# Substitutions in a nanobody against octanoyltransferase

The target is an octanoyltransferase from Actinomycetes.

Target sequence: MITSVQIVSLLDRGLVDYTQVDTLQRSTHEAVLAGGEDTIIVSQFTPTWTAGRHTKPEDIPSTTIPVIRTDRAGSATWHGPGQVVVYPVVRLREPVDLVQWIRAVEASVIDTVREVWELPVHRVEGRAGVWLTEEGRRDRKICAIGLKVARGATLHGIALNVDIDPVHAFEGIIPCGLTDADVTSLSWEGVATTVHDAASELLPRMVERISPCLATTPASVSYTTRSPL

Starting nanobody, numbered sequentially along the chain: EVQLVESGGGLVQPGGSLRLSCAASGFTFSSFTMSWVRQAPGKGLEWIGEINTGGSTNYNPSLKSLVTISRDNSKNTLYLQMNSLRAEDTATYYCTASPPTYNPGDPAADYWGQGTTVTVSS

A model of the two together, with the target as the first chain:
């Protein structure tokens, strides 16, 4: 049996509906649990707020953009044009080490942003996501991370800000319940790239970094841009 | 194998009580914050409450008078006691585990059980 990680990229579809991709993610999770291939889903959403399970009632946004409650970790966050969302739906090696999983996902993004675009991003202790910090300035998040593990397989993933406008995209709503931090993007930090190109750089590094965590180490990666929606 | 297995669900009459259990294995139970979350049919997720590693609890204010969360670290078990049950308490109840590393923060990941179903009906 040749084992592989399947990449299902929806980026050629342009902006896709969050709920439709969430349905795909759930069916993919069931397939992985049933012995199917580990799968990474890549999307760019129409404007949507998601509220993760740790969202405080006061942090639920009041907006005309849809607000969808989800079971991912974390608080409220925004998705929309210029943000690449990556869901690794994979079966983890037992015994499951949730911290190891978090660190592998973080490292995949950190490696990509540092190596490809030379931005000095890092994790911040006590805060989810990938950050830029600067002495005397508020921390700014470039990638949101919120994950779930159920029955030994994972759900959700990361949202990397490529060319969003953080000032207008969030309309002043504080994502993830943070009151002392900002949001940024690759474009705001001076990097000119696309959601497609950013995904193409991230995916190989993600596979590399998550592979030690997987129940079955992949021998290959296959790419699928088919439209399951 | 890491598992969270909820039990104790079933059919109960309005006004009744149930105690749900969540048996945990495959991780250091005493080092995790444990939570209960529920989802009624056709509704969104609702946080019930949590119990931290030191035994302190926090509850959803709307449910605080109806529920009690406890843990027994010697048995790797989380409990949810529910009293004065109403039809609106019909839901699937999930046990979750959060890594011990937040203070204060947003956890990056949670582990979830499969859920146990409670039906409150006359």
């Amino acid at each position: 049996m040749i084992t592989s990680v399947q990449i299902v990229s929806l980026l050629d579809r342009g902006l896709v509906d969050y709920t439709q991709v969430d349905t795909l993610q759930r069916s993919t999770h069931e397939a992985v649990l049933a012995g199917g291939e580990d799968t990474i889903i890549v999307s760019q959403f129409t404007p949507t707020w998601t509220a993760g399970r740790h969202t405080k009632p006061e942090d639920i946004p009041s907006t005309t953009i849809p607000v969808i409650r989800t079971d991912r970790a974390g608080s409220a966050t925004w998705h929309g044009p210029g943000q690449v969302v990556v869901y690794p739906v994979v079966r983890l090696r037992e015994p499951v080490d949730l911290v190891q999983w978090i660190r592998a996902v973080e490292a995949s993004v950190i490696d990509t942003v540092r190596e490809v675009w030379e931005l000095p991003v890092h994790r911040v202790e006590g805060r989810a996501g990938v950050w830029l910090t600067e002495e005397g300035r508020r921390d700014r998040k470039i990638c949101a991370i919120g994950l779930k593990v159920a029955r030994g397989a994972t759900l959700h993933g990361i949202a990397l800000n490529v060319d969003i406008d953080p000032v207008h995209a969030f309309e002043g709503i504080i994502p993830c319940g943070l009151t002392d931090a900002d949001v940024t993007s690759l474009s705001w930090e001076g990097v000119a790239t696309t959601v497609h190109d950013a995904a193409s750089e991230l995916l190989p590094r993600m596979v590399e970094r998550i592979s030690p965590c997987l129940a079955t180490t992949p021998a290959s990666v296959s790419y699928t841009t088919r439209s399951p929606l | 194998e890491v598992q969270l297995v909820e039990s104790g669900g079933g059919l109960v009459q309005p006004g009744g009580s149930l105690r749900l259990s969540c048996a945990a294995s495959g991780f250091t139970f005493s080092s995790f914050t444990m939570s209960w979350v529920r989802q009624a049919p056709g509704k969104g997720l609702e946080w019930i409450g949590e119990i931290n590693t030191g035994g302190s609890t926090n509850y959803n204010p709307s449910l605080k008078s109806l529920v009690t969360i406890s843990r027994d670290n010697s048995k790797n078990t989380l409990y949810l006691q529910m009293n004065s049950l109403r039809a609106e308490d019909t839901a699937t109840y999930y046990c979750t585990a959060s890594p011990p590393t937040y203070n204060p923060g947003d956890p990056a990941a949670d582990y979830w059980g499969q859920g146990t179903t409670v039906t409150v009906s006359s």

Every structure here is computed, and the effect of each substitution is inferred from those predictions rather than measured.

## 1. S35P

Problem: Is the S35P variant a weaker or stronger predicted partner for the target than the starting nanobody, our template?

Solution: Much weaker, it appears. In CDR1, S35 hydrogen-bonds to target R53. Proline still touches that arginine but has no hydroxyl to offer, and binder T96 loses its own contact with R53. Poorer support for the arginine, perhaps with backbone strain, is the likely cost.

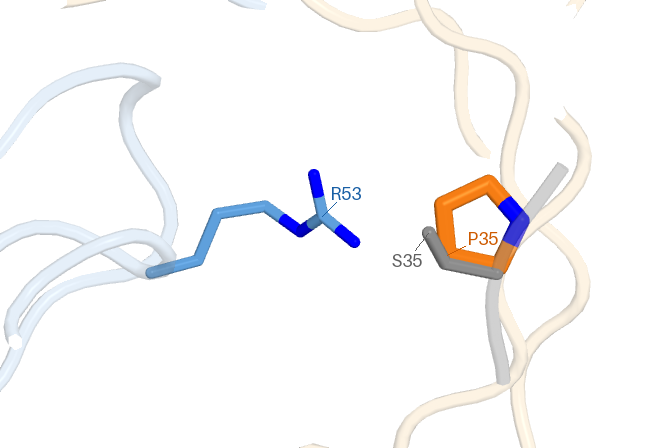
S35P beside target R53, with the old side chain gray, the new one orange and target residues blue. These views use one predicted model apiece and draw its polar contacts as dashes; the text follows the consensus of the predictions, so the two can differ.

## 2. P104L/D110T

Problem: Assess whether the P104L/D110T variant is likely to gain or lose predicted affinity.

Solution: Likely to lose a great deal. Both positions lie in CDR3. P104 has no lasting target contact, whereas D110 forms a salt bridge with target R53, hydrogen-bonds to target H54 and pairs its backbone with target V149. The variant cannot be placed reliably on the target. Losing the charge is the natural suspect, though the substitutions are not separated here.

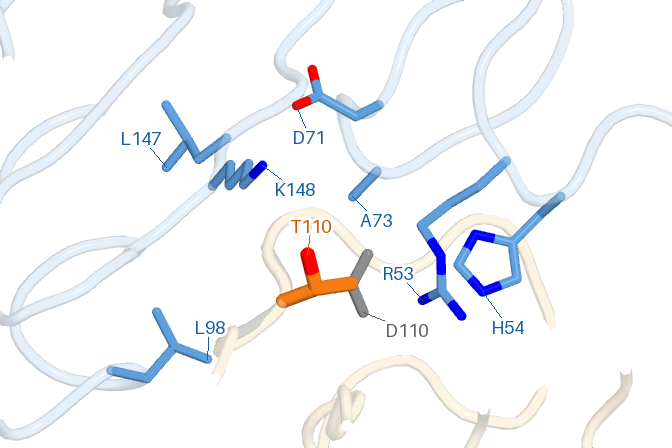
D110T with target R53, H54 and A73.

## 3. D110N

Problem: Does the D110N variant retain less predicted affinity than the template?

Solution: Yes, far less. Asparagine keeps roughly the shape of aspartate but is neutral, and again no dependable binding arrangement emerges. This isolated substitution suggests that the negative charge facing target R53 matters greatly.

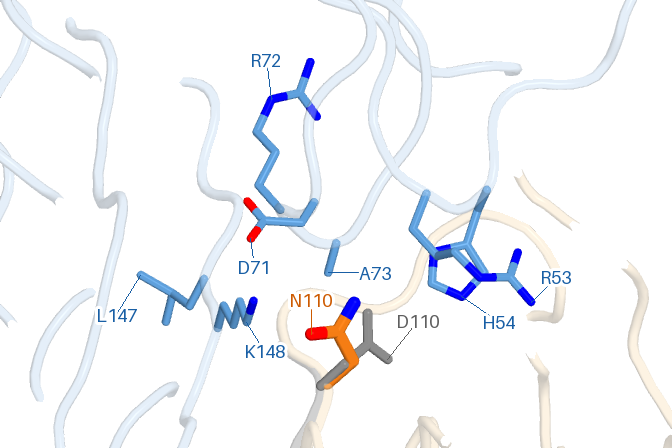
D110N with target R53, H54 and D71.

## 4. F32V/D106M/Y111I

Problem: Is the F32V/D106M/Y111I variant predicted to bind worse than the template?

Solution: Yes, it is worse. In CDR3, methionine gives up the hydrogen bond from D106 to the backbone of target A128 and only grazes that area. I111 keeps the tyrosine's contact with target V149 but trades target V96 for L98, while binder P99 gains contact with target V99. CDR1 position 32 stays disengaged. The lost hydrogen bond may contribute, but no single substitution can be blamed.

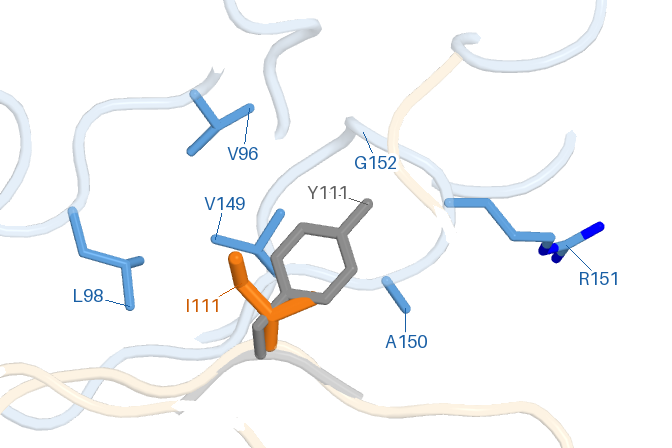
Y111I among target V96, L98 and V149.

## 5. D110R/Y111V

Problem: Is it true that D110R/Y111V would leave modelled binding unaffected?

Solution: No, it would drop sharply. Arginine puts a positive charge where D110 pairs with target R53, and valine removes the ring resting against target V96 and V149. Repulsion is plausible, although the complex is too uncertain to reveal new contacts.

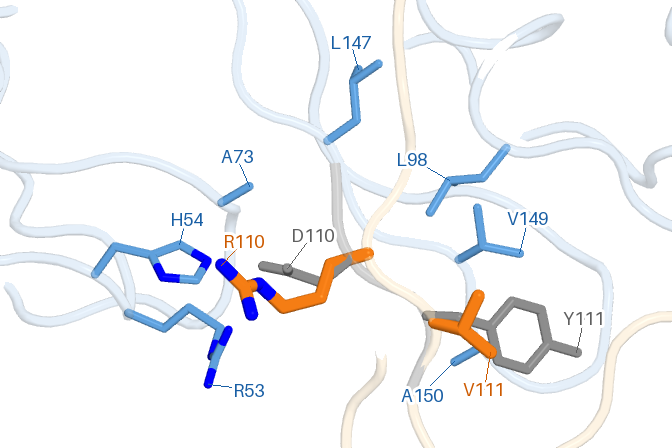
D110R/Y111V laid onto the template's pose, near target R53, H54, L98 and V149.

## 6. P107V

Problem: Would the P107V variant be a stronger or a weaker candidate for binding?

Solution: Stronger, the prediction suggests, and it becomes the template. Like proline, valine at this CDR3 position lies against target H54 and makes a backbone hydrogen bond with target G74. These unchanged contacts do not explain the gain; opening the proline ring may let the loop settle more comfortably.

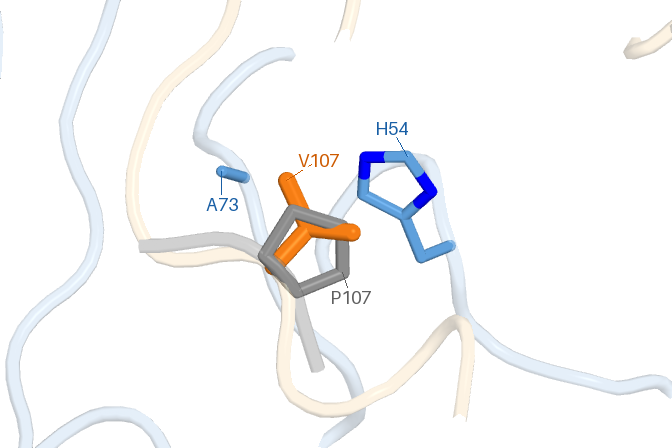
P107V beside target H54 and A73.

## 7. S35T/P99Q

Problem: Is the S35T/P99Q variant a weaker or stronger predicted partner than the new template?

Solution: Far weaker, it appears. Binder position 35 now only brushes target R53, whether serine or threonine. In CDR3, P99 sits against target L98, but glutamine gives that up for a glancing touch of target I102. Binder Y111 also loses a hydrogen bond to the backbone of target V96. A flexible, polar residue may suit this greasy patch poorly, though S35T could share the cost.

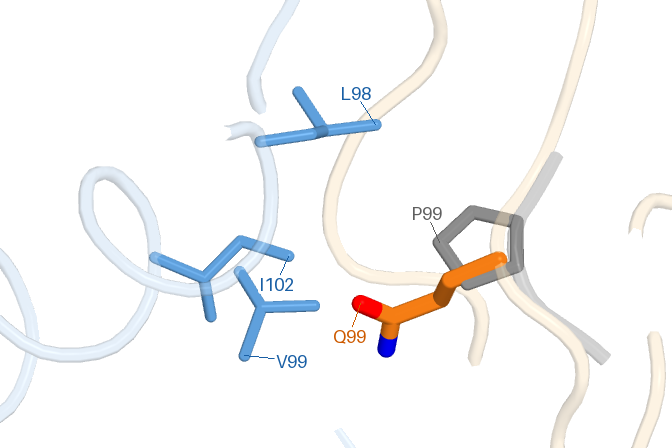
P99Q near target L98, V99 and I102.

## 8. Y102K/Y111S

Problem: Assess whether the Y102K/Y111S variant is likely to gain or lose computed affinity.

Solution: Likely to gain, and both substitutions join the template. Y111 hydrogen-bonds to the backbones of target V96 and L98 and leans on both, as well as on target V149; serine merely skims L98 and V149. Binder position 102, also in CDR3, has no stable contact either way. Elsewhere, binder D106 gains a salt bridge with target R127. The loop may be adjusting favorably, but we cannot tell which substitution is responsible.

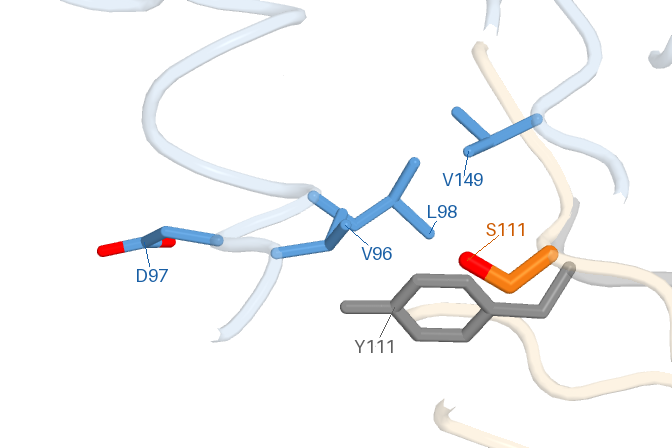
Y111S beside target V96, L98 and V149.

## 9. A108L

Problem: Does the A108L variant retain less modelled affinity than the template?

Solution: Yes, much less. This CDR3 alanine nestles against target I102 and A128, its backbone bonded to target L147. Leucine keeps these contacts and reaches target I145, but binder D106 loses its salt bridge to target R127 and its backbone bond to target A128. The extra bulk probably displaces the neighboring stretch of loop.

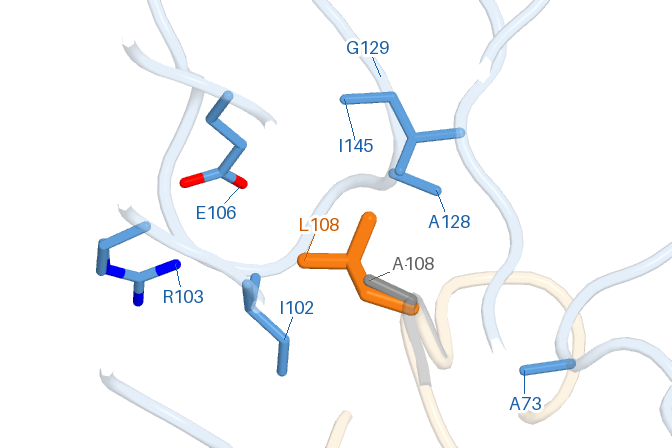
A108L among target I102, A128 and I145.

## 10. G26I

Problem: Is the G26I variant expected to bind worse than the template?

Solution: No, it is about equivalent, and the template keeps glycine. In CDR1, G26 lightly touches target P95 and V96, while isoleucine makes no consistent contact. Those peripheral touches seem to matter little.

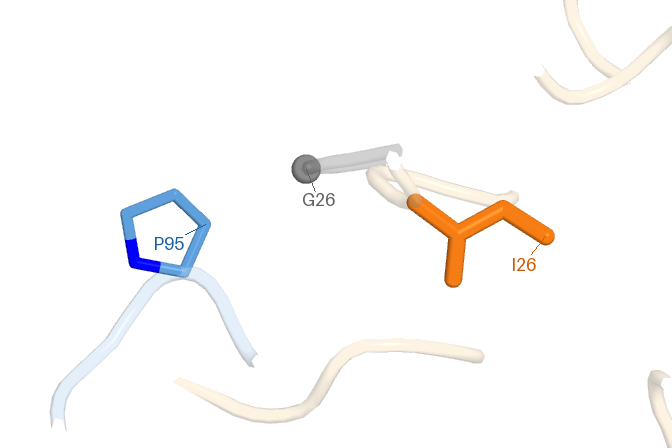
G26I near target P95.

## 11. S31D/T33V/S56T

Problem: Is it true that S31D/T33V/S56T would leave predicted binding unaffected?

Solution: No, it would rise, and all three enter the template. Positions 31 and 33 in CDR1 and 56 in CDR2 have no persistent target contact before or after. Elsewhere, binder D110 loses its packing against target H54. The contacts do not explain this gain, which may be indirect.

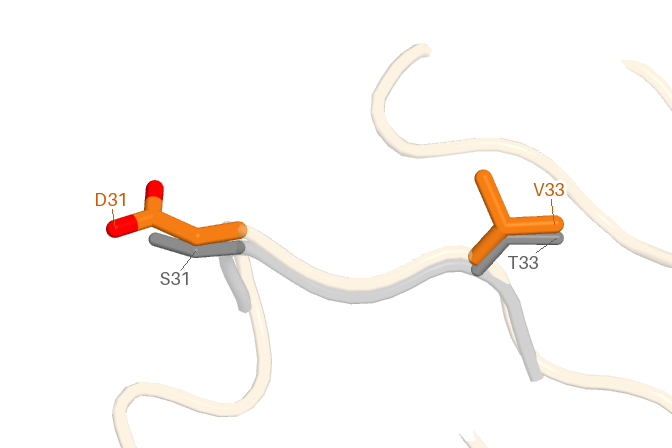
S31D/T33V, with no target residue close enough to draw.

## 12. N103R/S111Y

Problem: Would the N103R/S111Y variant be a stronger or a weaker candidate for binding?

Solution: Much weaker, by prediction. Tyrosine recovers its contacts with target V96, L98 and V149. In CDR3, arginine replaces an unengaged asparagine and forms a salt bridge with target D180, but approaches the like charge of target R127. Binder S35 and P104 also gain contacts, yet binder D106 loses its backbone bond to target A128, A108 its packing there, and P99 its contact with target V99. The additions apparently fail to repay a disturbed loop.

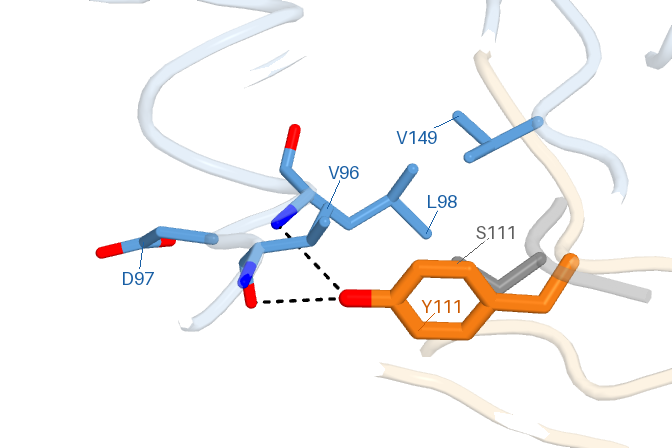
S111Y beside target V96, L98 and V149.

## 13. A108L

Problem: On the current template, is the A108L variant a weaker or stronger predicted partner?

Solution: Far weaker again, it appears. Leucine reaches target I145, and binder D106 again loses its backbone bond to target A128. This time the backbone bond from binder D110 to target L147 goes too. The repeat supports the inference that this site has little spare room.

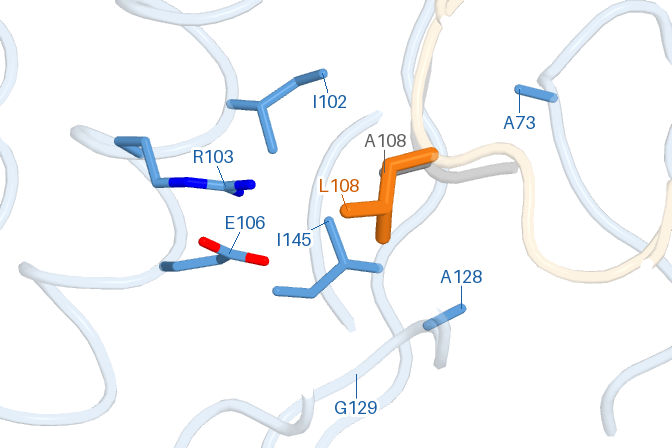
A108L with target I102, A128 and I145.

## 14. V107S/A108P/S111Y

Problem: Assess whether the V107S/A108P/S111Y variant is likely to gain or lose predicted affinity.

Solution: Likely to lose heavily. S107 and P108 keep their predecessors' contacts, and Y111 adds hydrogen bonds to the backbones of target V96 and L98, while binder P99 parts from target V99. The contacts hardly account for so large a fall. Proline may strain the loop, and S111Y also features in variant 12, but neither is tested alone.

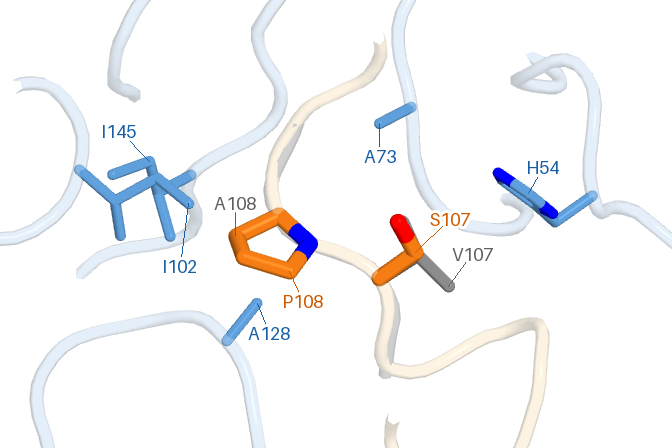
V107S/A108P near target H54, I102 and A128.

## 15. S98R

Problem: Does the S98R variant retain less computed affinity than the template?

Solution: Yes, far less. Binder S98, early in CDR3, just reaches target L98. Arginine adds only a faint touch of target H54, and binder D110 loses its backbone bond to target L147. A long, positive side chain may unsettle that aspartate's surroundings.

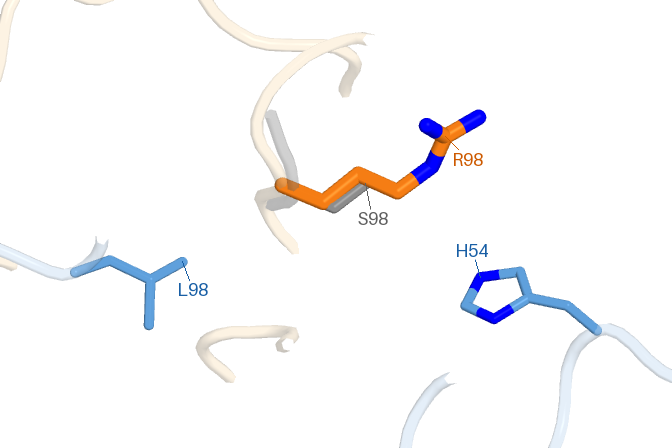
S98R near target H54 and L98.

## What the target wants

The best design is variant 11, which carries S31D/T33V/S56T/Y102K/P107V/Y111S. It is predicted to bind far better than the starting nanobody, with a confidently modelled interface.

Final sequence: EVQLVESGGGLVQPGGSLRLSCAASGFTFSDFVMSWVRQAPGKGLEWIGEINTGGTTNYNPSLKSLVTISRDNSKNTLYLQMNSLRAEDTATYYCTASPPTKNPGDVAADSWGQGTTVTVSS

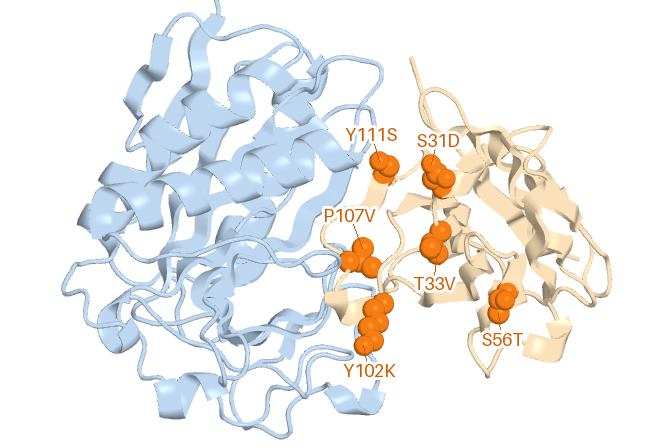
The final complex, with the target pale blue, the binder pale orange and side chains that differ from the start as orange spheres.

The predictions favor a CDR3 whose residues 106 to 110 hydrogen-bond through their backbone to target G74, A128, L147 and V149. Along this stretch they favor aspartate at 110 facing target R53 and H54, a small alanine at 108, and valine over proline at 107. D106, beside target R127, seems worth keeping. Compact, nonpolar P99 and A109 cover the target helix bearing L98, V99 and I102. Framework W112, never varied, lies against target R53, D71 and K148.

Serine at binder position 111 and the substitutions at 31, 33, 56 and 102 are favored only in the combinations tried. The predictions argue against neutralizing or reversing the charge at 110, enlarging 108, or placing proline at 35 or arginine at 98. They generally favor preserving the loop's backbone hydrogen bonds over adding side-chain contacts.